User: How can a nanobody grip a mostly helical surface where greasy side chains lie among charged ones? The target is a DUF3303 domain-containing protein from Actinomycetes.

Target sequence: MRVCLKVQIPVEAGNKAIMEGGMPKQLKSAMDELKPEAVYFFPQDGMRSMMFFFDLKNTASIPTLVEPLFEGLNAKVDITPAMNFDDLMSGMKTLQNHR

Starting nanobody: QVQLVESGGGPVEAGGSLRLSCAASGRTDSNFGMAWFRQAPGKEREFLSVLWWKSGSTSIADSVKGRFTMSRDPAKITVYLQMNGLKPEDTAVYYCAAARYVRDGKYPDDLFEVDWGQGTQVTVSS

The predicted pose of the binder on its target:
Amino acid sequence: MRVCLKVQIPVEAGNKAIMEGGMPKQLKSAMDELKPEAVYFFPQDGMRSMMFFFDLKNTASIPTLVEPLFEGLNAKVDITPAMNFDDLMSGMKTLQNHR
Amino acid sequence: QVQLVESGGGPVEAGGSLRLSCAASGRTDSNFGMAWFRQAPGKEREFLSVLWWKSGSTSIADSVKGRFTMSRDPAKITVYLQMNGLKPEDTAVYYCAAARYVRDGKYPDDLFEVDWGQGTQVTVSS
């Protein structure tokens, strides 16, 4: 299932992680493990923020994915279902057929 | 690589002040920022402050805000940590770190290289 993992890192935790070299390693680990179809970085809510769009195979993998972010970065983490354009069009076709 | 030499540590009585210095040499033209950390025996390394080199802006950890301040001498690529109102719990080895840009990396984790000094001991007696 395609999801968006949004991670927001408090300023102090992010500053520490940059200066320890830990944040680049955590980002590399996430990129390698998730194999996301898209990654975006942006400032939001006064925090360094990022979004990973990827295929979540099994919800049982969520703790392994998010607990290091909570523990290592004191991060705010959101996971939500996401649609690309093809997903949306496929859903709209199904909706049309259901009427 | 960036070479970092900390100085200014030593014994001090509680309530006293110290000014630590960290001089950078080597590949300093790509300096992104410099930071102070400390590590007490048996404890994890603690982040204290960062100075972002281009702007000169600083950020101080909440645990020492109001007592510690960070500054720089831009002509010498040197940063300082002014420590006031020292307490026995401030006893630690104090480390300087410098992050520089690395332009030849393939992944986001190759954007910075961080170098560390050897550390300087601060001992606060009661």
């Amino acid at each position: 299932m395609r999801v968006c993992l949004k991670v927001q890192i408090p300023v102090e935790a992010g500053n520490k992680a940059i200066m320890e070299g830990g944040m680049p390693k955590q980002l590399k680990s996430a990129m390698d493990e998730l194999k996301p179809e898209a990654v975006y970085f942006f400032p939001q809510d006064g925090m360094r923020s990022m979004m990973f769009f990827f295929d979540l195979k099994n919800t049982a993998s969520i703790p392994t994915l998010v607990e290091p972010l909570f523990e290592g970065l004191n991060a705010k983490v959101d996971i939500t279902p996401a649609m690309n354009f093809d997903d949306l069009m496929s859903g709209m076709k199904t909706l049309q057929n259901h009427r | 690589q960036v070479q970092l030499v900390e100085s200014g540590g030593g014994p001090v009585e509680a309530g006293g002040s110290l000014r630590l210095s960290c001089a950078a040499s080597g590949r300093t033209d790509s300096n992104f920022g410099m930071a102070w950390f400390r590590q007490a025996p048996g404890k994890e390394r603690e982040f204290l402050s960062v100075l972002w080199w281009k702007s000169g802006s600083t950020s101080i950890a909440d645990s020492v805000k109001g007592r510690f301040t960070m500054s720089r001498d831009p002509a010498k690529i040197t940063v300082y940590l002014q420590m006031n109102g020292l307490k026995p719990e401030d006893t630690a080895v104090y480390y300087c770190a410098a992050a520089r840009y690395v332009r030849d990396g393939k992944y986001p984790d190759d954007l910075f290289e961080v170098d560390w000094g050897q550390g300087t001991q601060v001992t606060v007696s009661s």

Advisor: It has to cover nonpolar groups without stranding charges away from water. Initially, binder A35, F37, V50, A99 and V114 surround target M19, while framework F47 lies against target E12, N15 and K16. Numbering runs sequentially along each chain, and edits always refer to the binder. Every structure here, and every gain, loss or lack of change, is computed rather than measured.

User: What does S30D's extra charge do, paired with a lysine-to-arginine swap, in S30->D + K106->R? Neither original residue keeps a steady contact.

Advisor: Predicted affinity decreases sharply, and the variant has no reliable placement on the target. The contacts don't explain why.

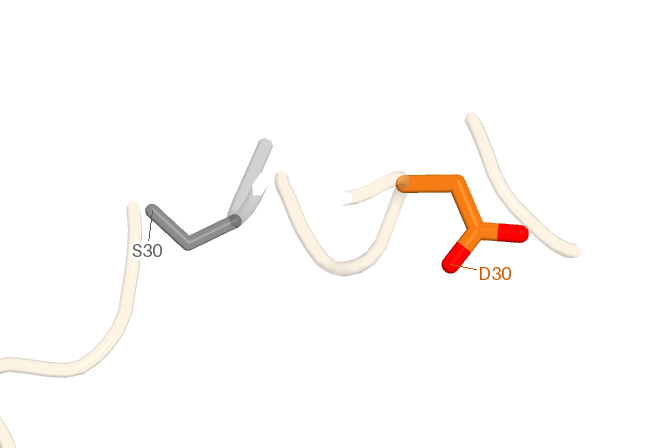
S30->D, with no target residue near enough to draw; close-ups show old side chains in gray, new ones in orange and target residues in blue. In every panel, a dashed line is a polar contact in that particular model; some don't hold up in repeat predictions, and the text doesn't count them.

User: What about F32->Y + S59->F? F32 in CDR1 has no lasting contact, and S59 in CDR2 only grazes target N15.

Advisor: This pair is expected to enhance affinity, and both edits enter the working design. Y32 meets target I18, while F59 lies against target V11 and E12. The rings probably cover more nonpolar surface, though their contributions can't be separated.

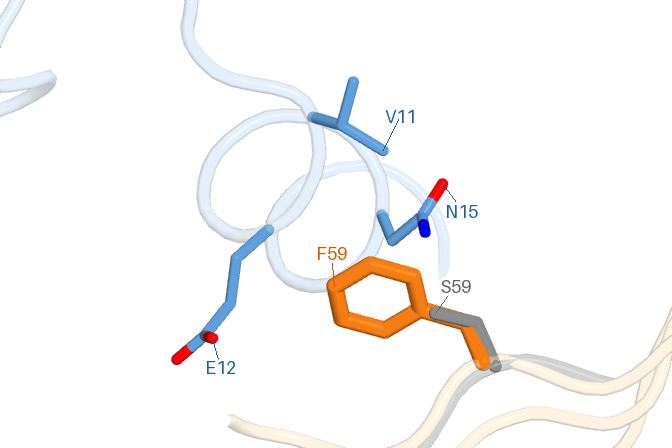
S59->F beside target V11, E12 and N15.

User: In the working design, W52 rests on target N15 and I18, and F112 in CDR3 on I18. How does W52->S + F112->T fare?

Advisor: It is expected to be a much weaker binder, with no dependable pose. Replacing both rings with small polar groups plausibly leaves target I18 poorly covered.

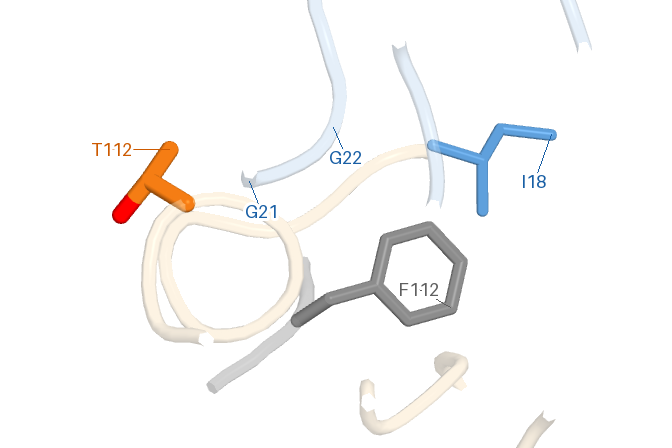
F112->T near target I18, G21 and G22.

User: And F59->S + A98->K? F59 covers target V11 and E12, while A98 just brushes target M19.

Advisor: A large decrease in affinity is predicted, and the binding arrangement becomes uncertain. Losing the ring could be responsible, as could a long, charged lysine near the methionine.

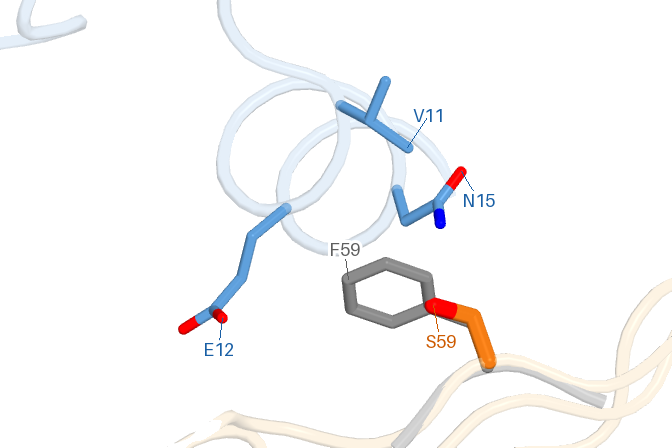
F59->S with target V11, E12 and N15.

User: M34 hardly reaches target M19, and D109 leans on target K28. What follows from M34->S + D109->Y?

Advisor: Predicted affinity is essentially unchanged, so neither edit is kept. S34 still only skims M19, while Y109 spreads over target P24, K28 and M31. That added coverage may be offset by losing a negative charge near the lysine.

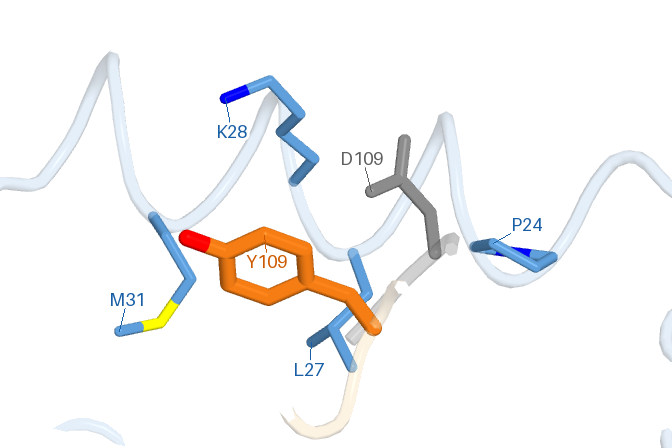
D109->Y among target P24, L27, K28 and M31.

User: Consider G33->V + F59->S + A99->L + V114->F. A99 and V114 contact target M19, G33 grazes it, and F59 sits on target V11 and E12.

Advisor: Together these are expected to reduce affinity greatly, leaving no trustworthy pose. Larger side chains may crowd M19, but the ring at 59 disappears too.

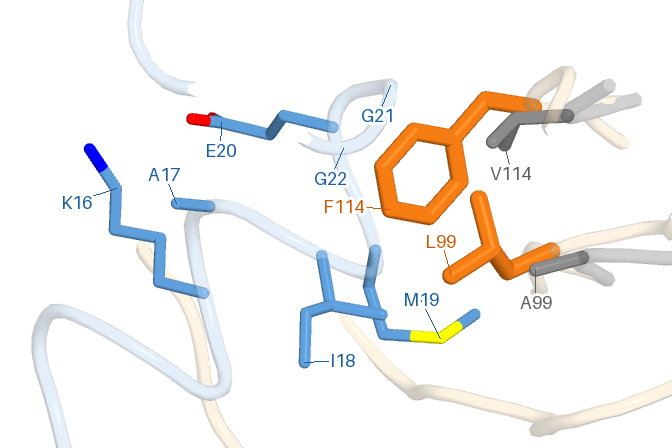
V114->F and A99->L around target I18, M19 and E20.

User: How about Y32->T + A99->P, where Y32 touches target I18 and A99 touches target M19?

Advisor: The variant is expected to be a far weaker binder, and its position is unresolved. Threonine may fall short of I18, and proline, lacking a backbone NH, could distort the base of CDR3.

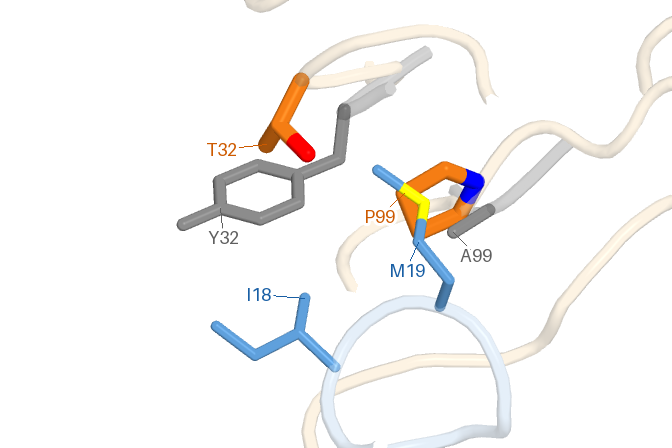
A99->P and Y32->T beside target I18 and M19.

User: Suppose the edits are F59->S + D110->L. F59 rests on target V11 and E12, and D110 has no regular partner.

Advisor: Predicted affinity decreases. S59 merely brushes target N15, L110 finds no steady contact, and binder D62 loses its backbone hydrogen bond to target E12. This suggests that the ring helps seat that end of the interface, although the leucine may also contribute to the loss.

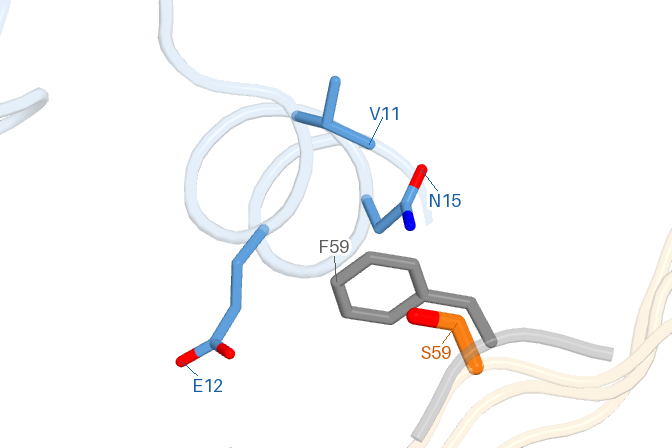
F59->S alongside target V11, E12 and N15.

User: What happens with F59->W + A98->P? Again F59 covers target V11 and E12, and A98 lightly touches target M19.

Advisor: These edits are expected to reduce affinity severely, and no convincing pose emerges. Proline might disrupt the strand leading into CDR3, or tryptophan might fit poorly where phenylalanine sits.

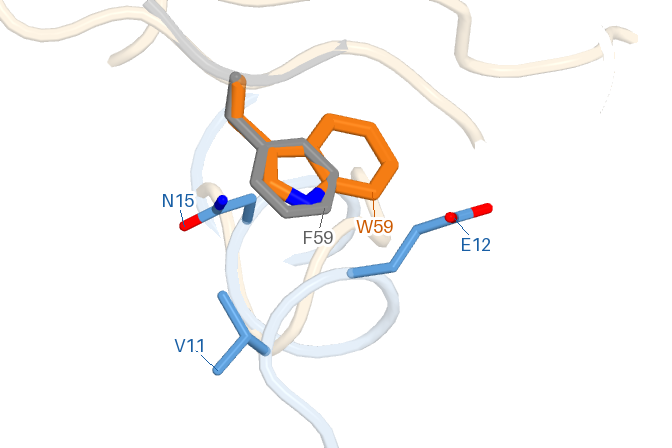
F59->W near target V11, E12 and N15.

User: What of A99->N + D110->G? A99 lies against target M19, while D110 makes no consistent contact.

Advisor: Predicted affinity increases, and the working design takes both edits. N99 keeps the M19 contact and hydrogen-bonds to the backbone of target I18. G110 has no steady partner, but binder P108 now meets target P24 and K28. The amide probably supplies a well-placed polar anchor, while glycine may let the loop settle differently.

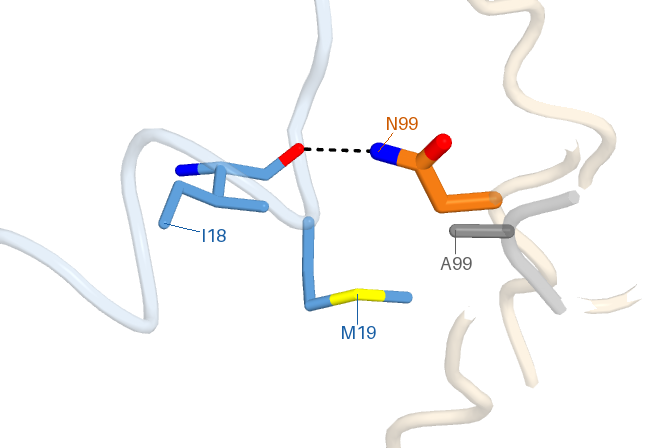
A99->N with target I18 and M19.

User: On that background, what does F59->Q + D109->E do? F59 contacts target V11 and E12, and D109 now only grazes target K25.

Advisor: It is expected to be a substantially weaker binder. Q59 hydrogen-bonds to target E12 and N15 but leaves V11, and E109 holds no contact. Binder V114 gains target E20, yet R45 loses its salt bridge to that glutamate, and F47 comes away from E12 and N15. The new hydrogen bonds apparently cannot repay the lost packing and charge pairing.

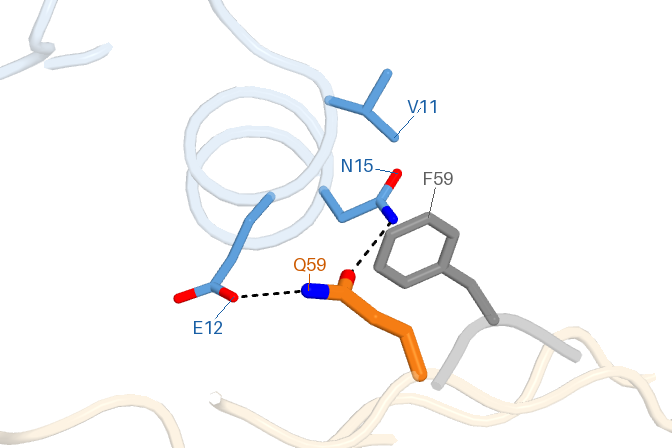
F59->Q beside target V11, E12 and N15.

User: Take G33->A + V50->A + F59->S + A98->Y. G33 and A98 skim target M19, V50 touches target N15 and M19, and F59 covers target V11 and E12.

Advisor: Predicted affinity decreases steeply, with no credible placement. Trimming V50 and F59 likely removes useful packing, and tyrosine may be too bulky at 98.

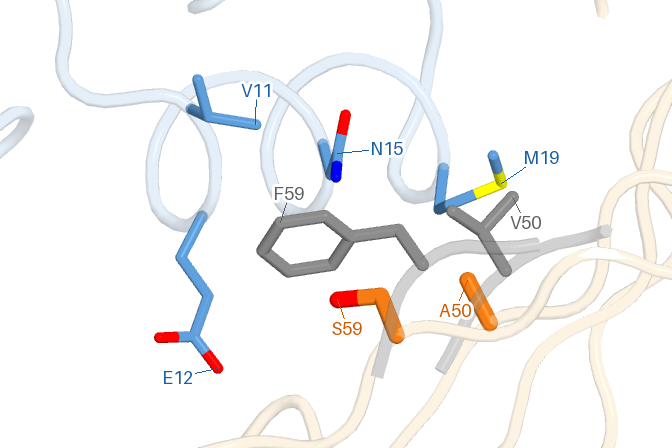
F59->S and V50->A with target V11, E12, N15 and M19.

User: R103 has no stable contact, while V114 sits against target M19 and G21. How does R103->S + V114->P turn out?

Advisor: The pair is expected to reduce affinity heavily, and the complex can't be placed with confidence. Proline may bend the end of CDR3 away from the target, though a role for R103 isn't excluded.

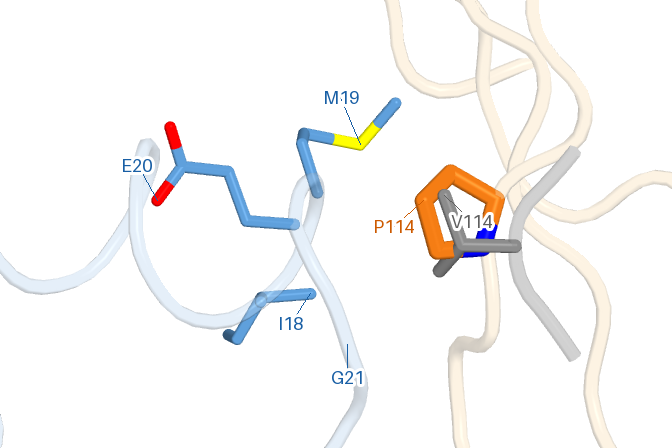
V114->P near target M19, E20 and G21.

User: And F59->L + V114->N, replacing the ring on target V11 and E12 and the valine on target M19 and G21?

Advisor: Expect a much weaker binder, without a well-defined pose. Leucine lacks the ring's flat face, and asparagine puts a polar group beside methionine; either could be costly.

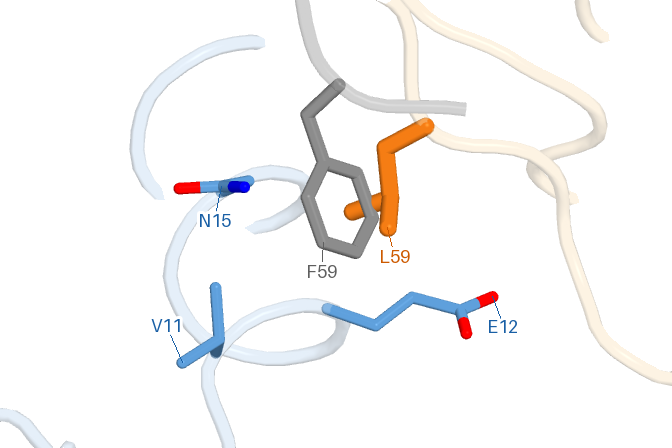
F59->L alongside target V11, E12 and N15.

User: What about D109->S + V114->L? D109 brushes target K25, and V114 meets target M19 and G21.

Advisor: Predicted affinity again decreases greatly, and the pose is uncertain. Since leucine is also nonpolar, valine's compact shape may matter here, but the lost aspartate could share the blame.

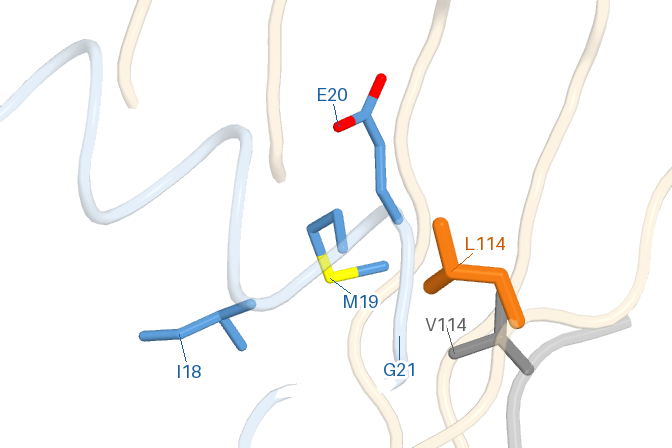
V114->L beside target M19, E20 and G21.

User: How does K54->S + Y101->W + K106->R + F112->D fare? None of these positions has a steady contact in the working design.

Advisor: This variant is expected to be a stronger binder and becomes the working design. D112 hydrogen-bonds to the backbone of target G22 and touches P24, while S54, W101 and R106 stay unengaged. Binder Y32 regains target I18, Y107 reaches target K28, and L111 replaces P108 on target P24, although V114 leaves M19. A carboxylate suits an exposed backbone NH, so D112 may anchor a rearranged loop, but its effect isn't isolated.

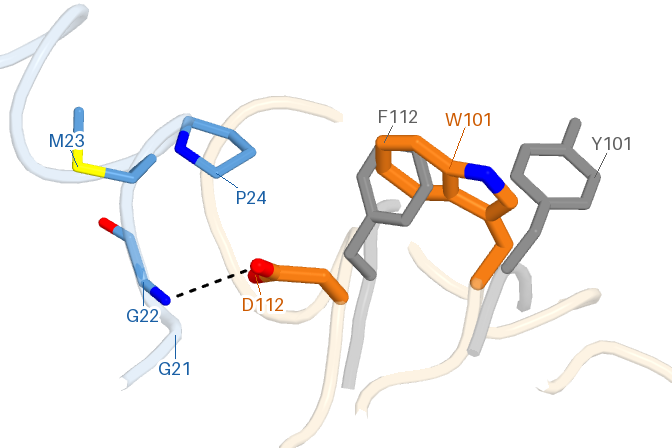
F112->D and Y101->W, with target G21, G22, M23 and P24.

User: Y107 now rests on target K28, and D112 engages target G22 and P24. What comes of Y107->N + D112->N?

Advisor: The edits are expected to reduce affinity. N107 has no steady contact, and N112 loses the hydrogen bond and only skims P24. Binder V114 returns to target M19, but Y32, A61 and P108 lose target I18, E12 and K28, respectively. Asparagine is probably too short to replace tyrosine and a poorer hydrogen-bond acceptor than aspartate.

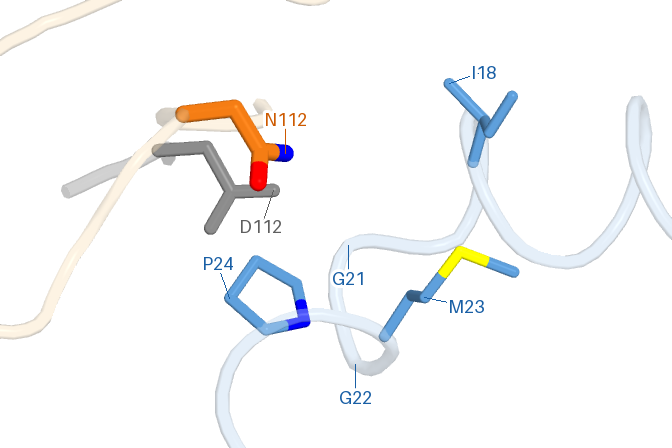
D112->N near target G22, M23 and P24.

User: And A35->G + W52->Y + A98->V + D109->N? A35 contacts target M19, W52 spans target N15, I18 and M19, A98 grazes M19, and D109 grazes target K25.

Advisor: Predicted affinity decreases. Y52 hydrogen-bonds to N15 but gives up tryptophan's packing, G35 and V98 scarcely reach M19, and N109 has no lasting partner. Binder V50, A61 and Y107 also lose target N15, E12 and K28, respectively. Thinner coverage around I18 and M19 probably outweighs the new bond.

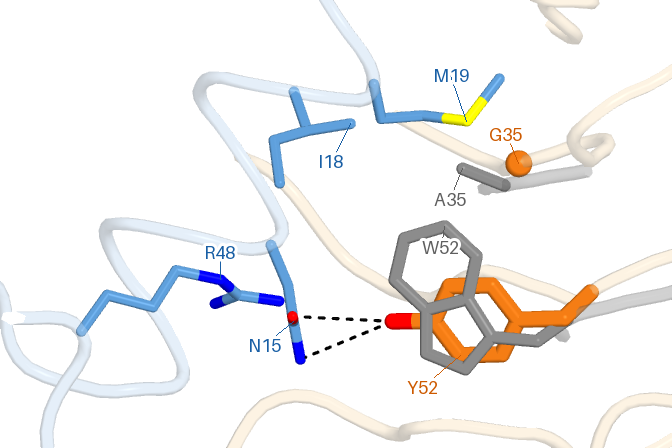
W52->Y and A35->G with target N15, I18, M19 and R48.

User: Which design comes out best overall?

Advisor: The one carrying F32->Y + K54->S + S59->F + A99->N + Y101->W + K106->R + D110->G + F112->D. It is expected to be a far stronger binder than the start, and its interface is predicted with confidence.

Final sequence: QVQLVESGGGPVEAGGSLRLSCAASGRTDSNYGMAWFRQAPGKEREFLSVLWWSSGSTFIADSVKGRFTMSRDPAKITVYLQMNGLKPEDTAVYYCAANRWVRDGRYPDGLDEVDWGQGTQVTVSS

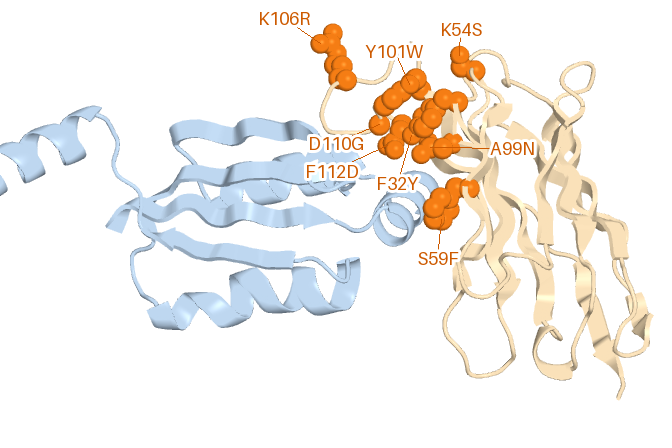
The whole final complex, with the target pale blue, the binder pale orange and side chains that differ from the start as orange spheres.

User: So what does this target want from a binder?

Advisor: The predictions favor close nonpolar packing around target I18 and M19, using a small A35, a compact V50 and aromatic Y32, F37 and W52. Toward target V11 and E12, they favor phenylalanine at 59, with F47 alongside. Favored polar contacts include N99 and D112 to the backbones of target I18 and G22, D62's backbone bond with target E12, and R45 paired with target E20. In CDR3, Y107, P108 and L111 cover target P24, K25 and K28, and valine suits 114.

They disfavor trading the rings at 52 and 59 for side-chain hydrogen bonds, adding bulk beside target M19, and placing proline at 98, 99 or 114. Because every variant combines edits, these preferences for individual positions remain inferences.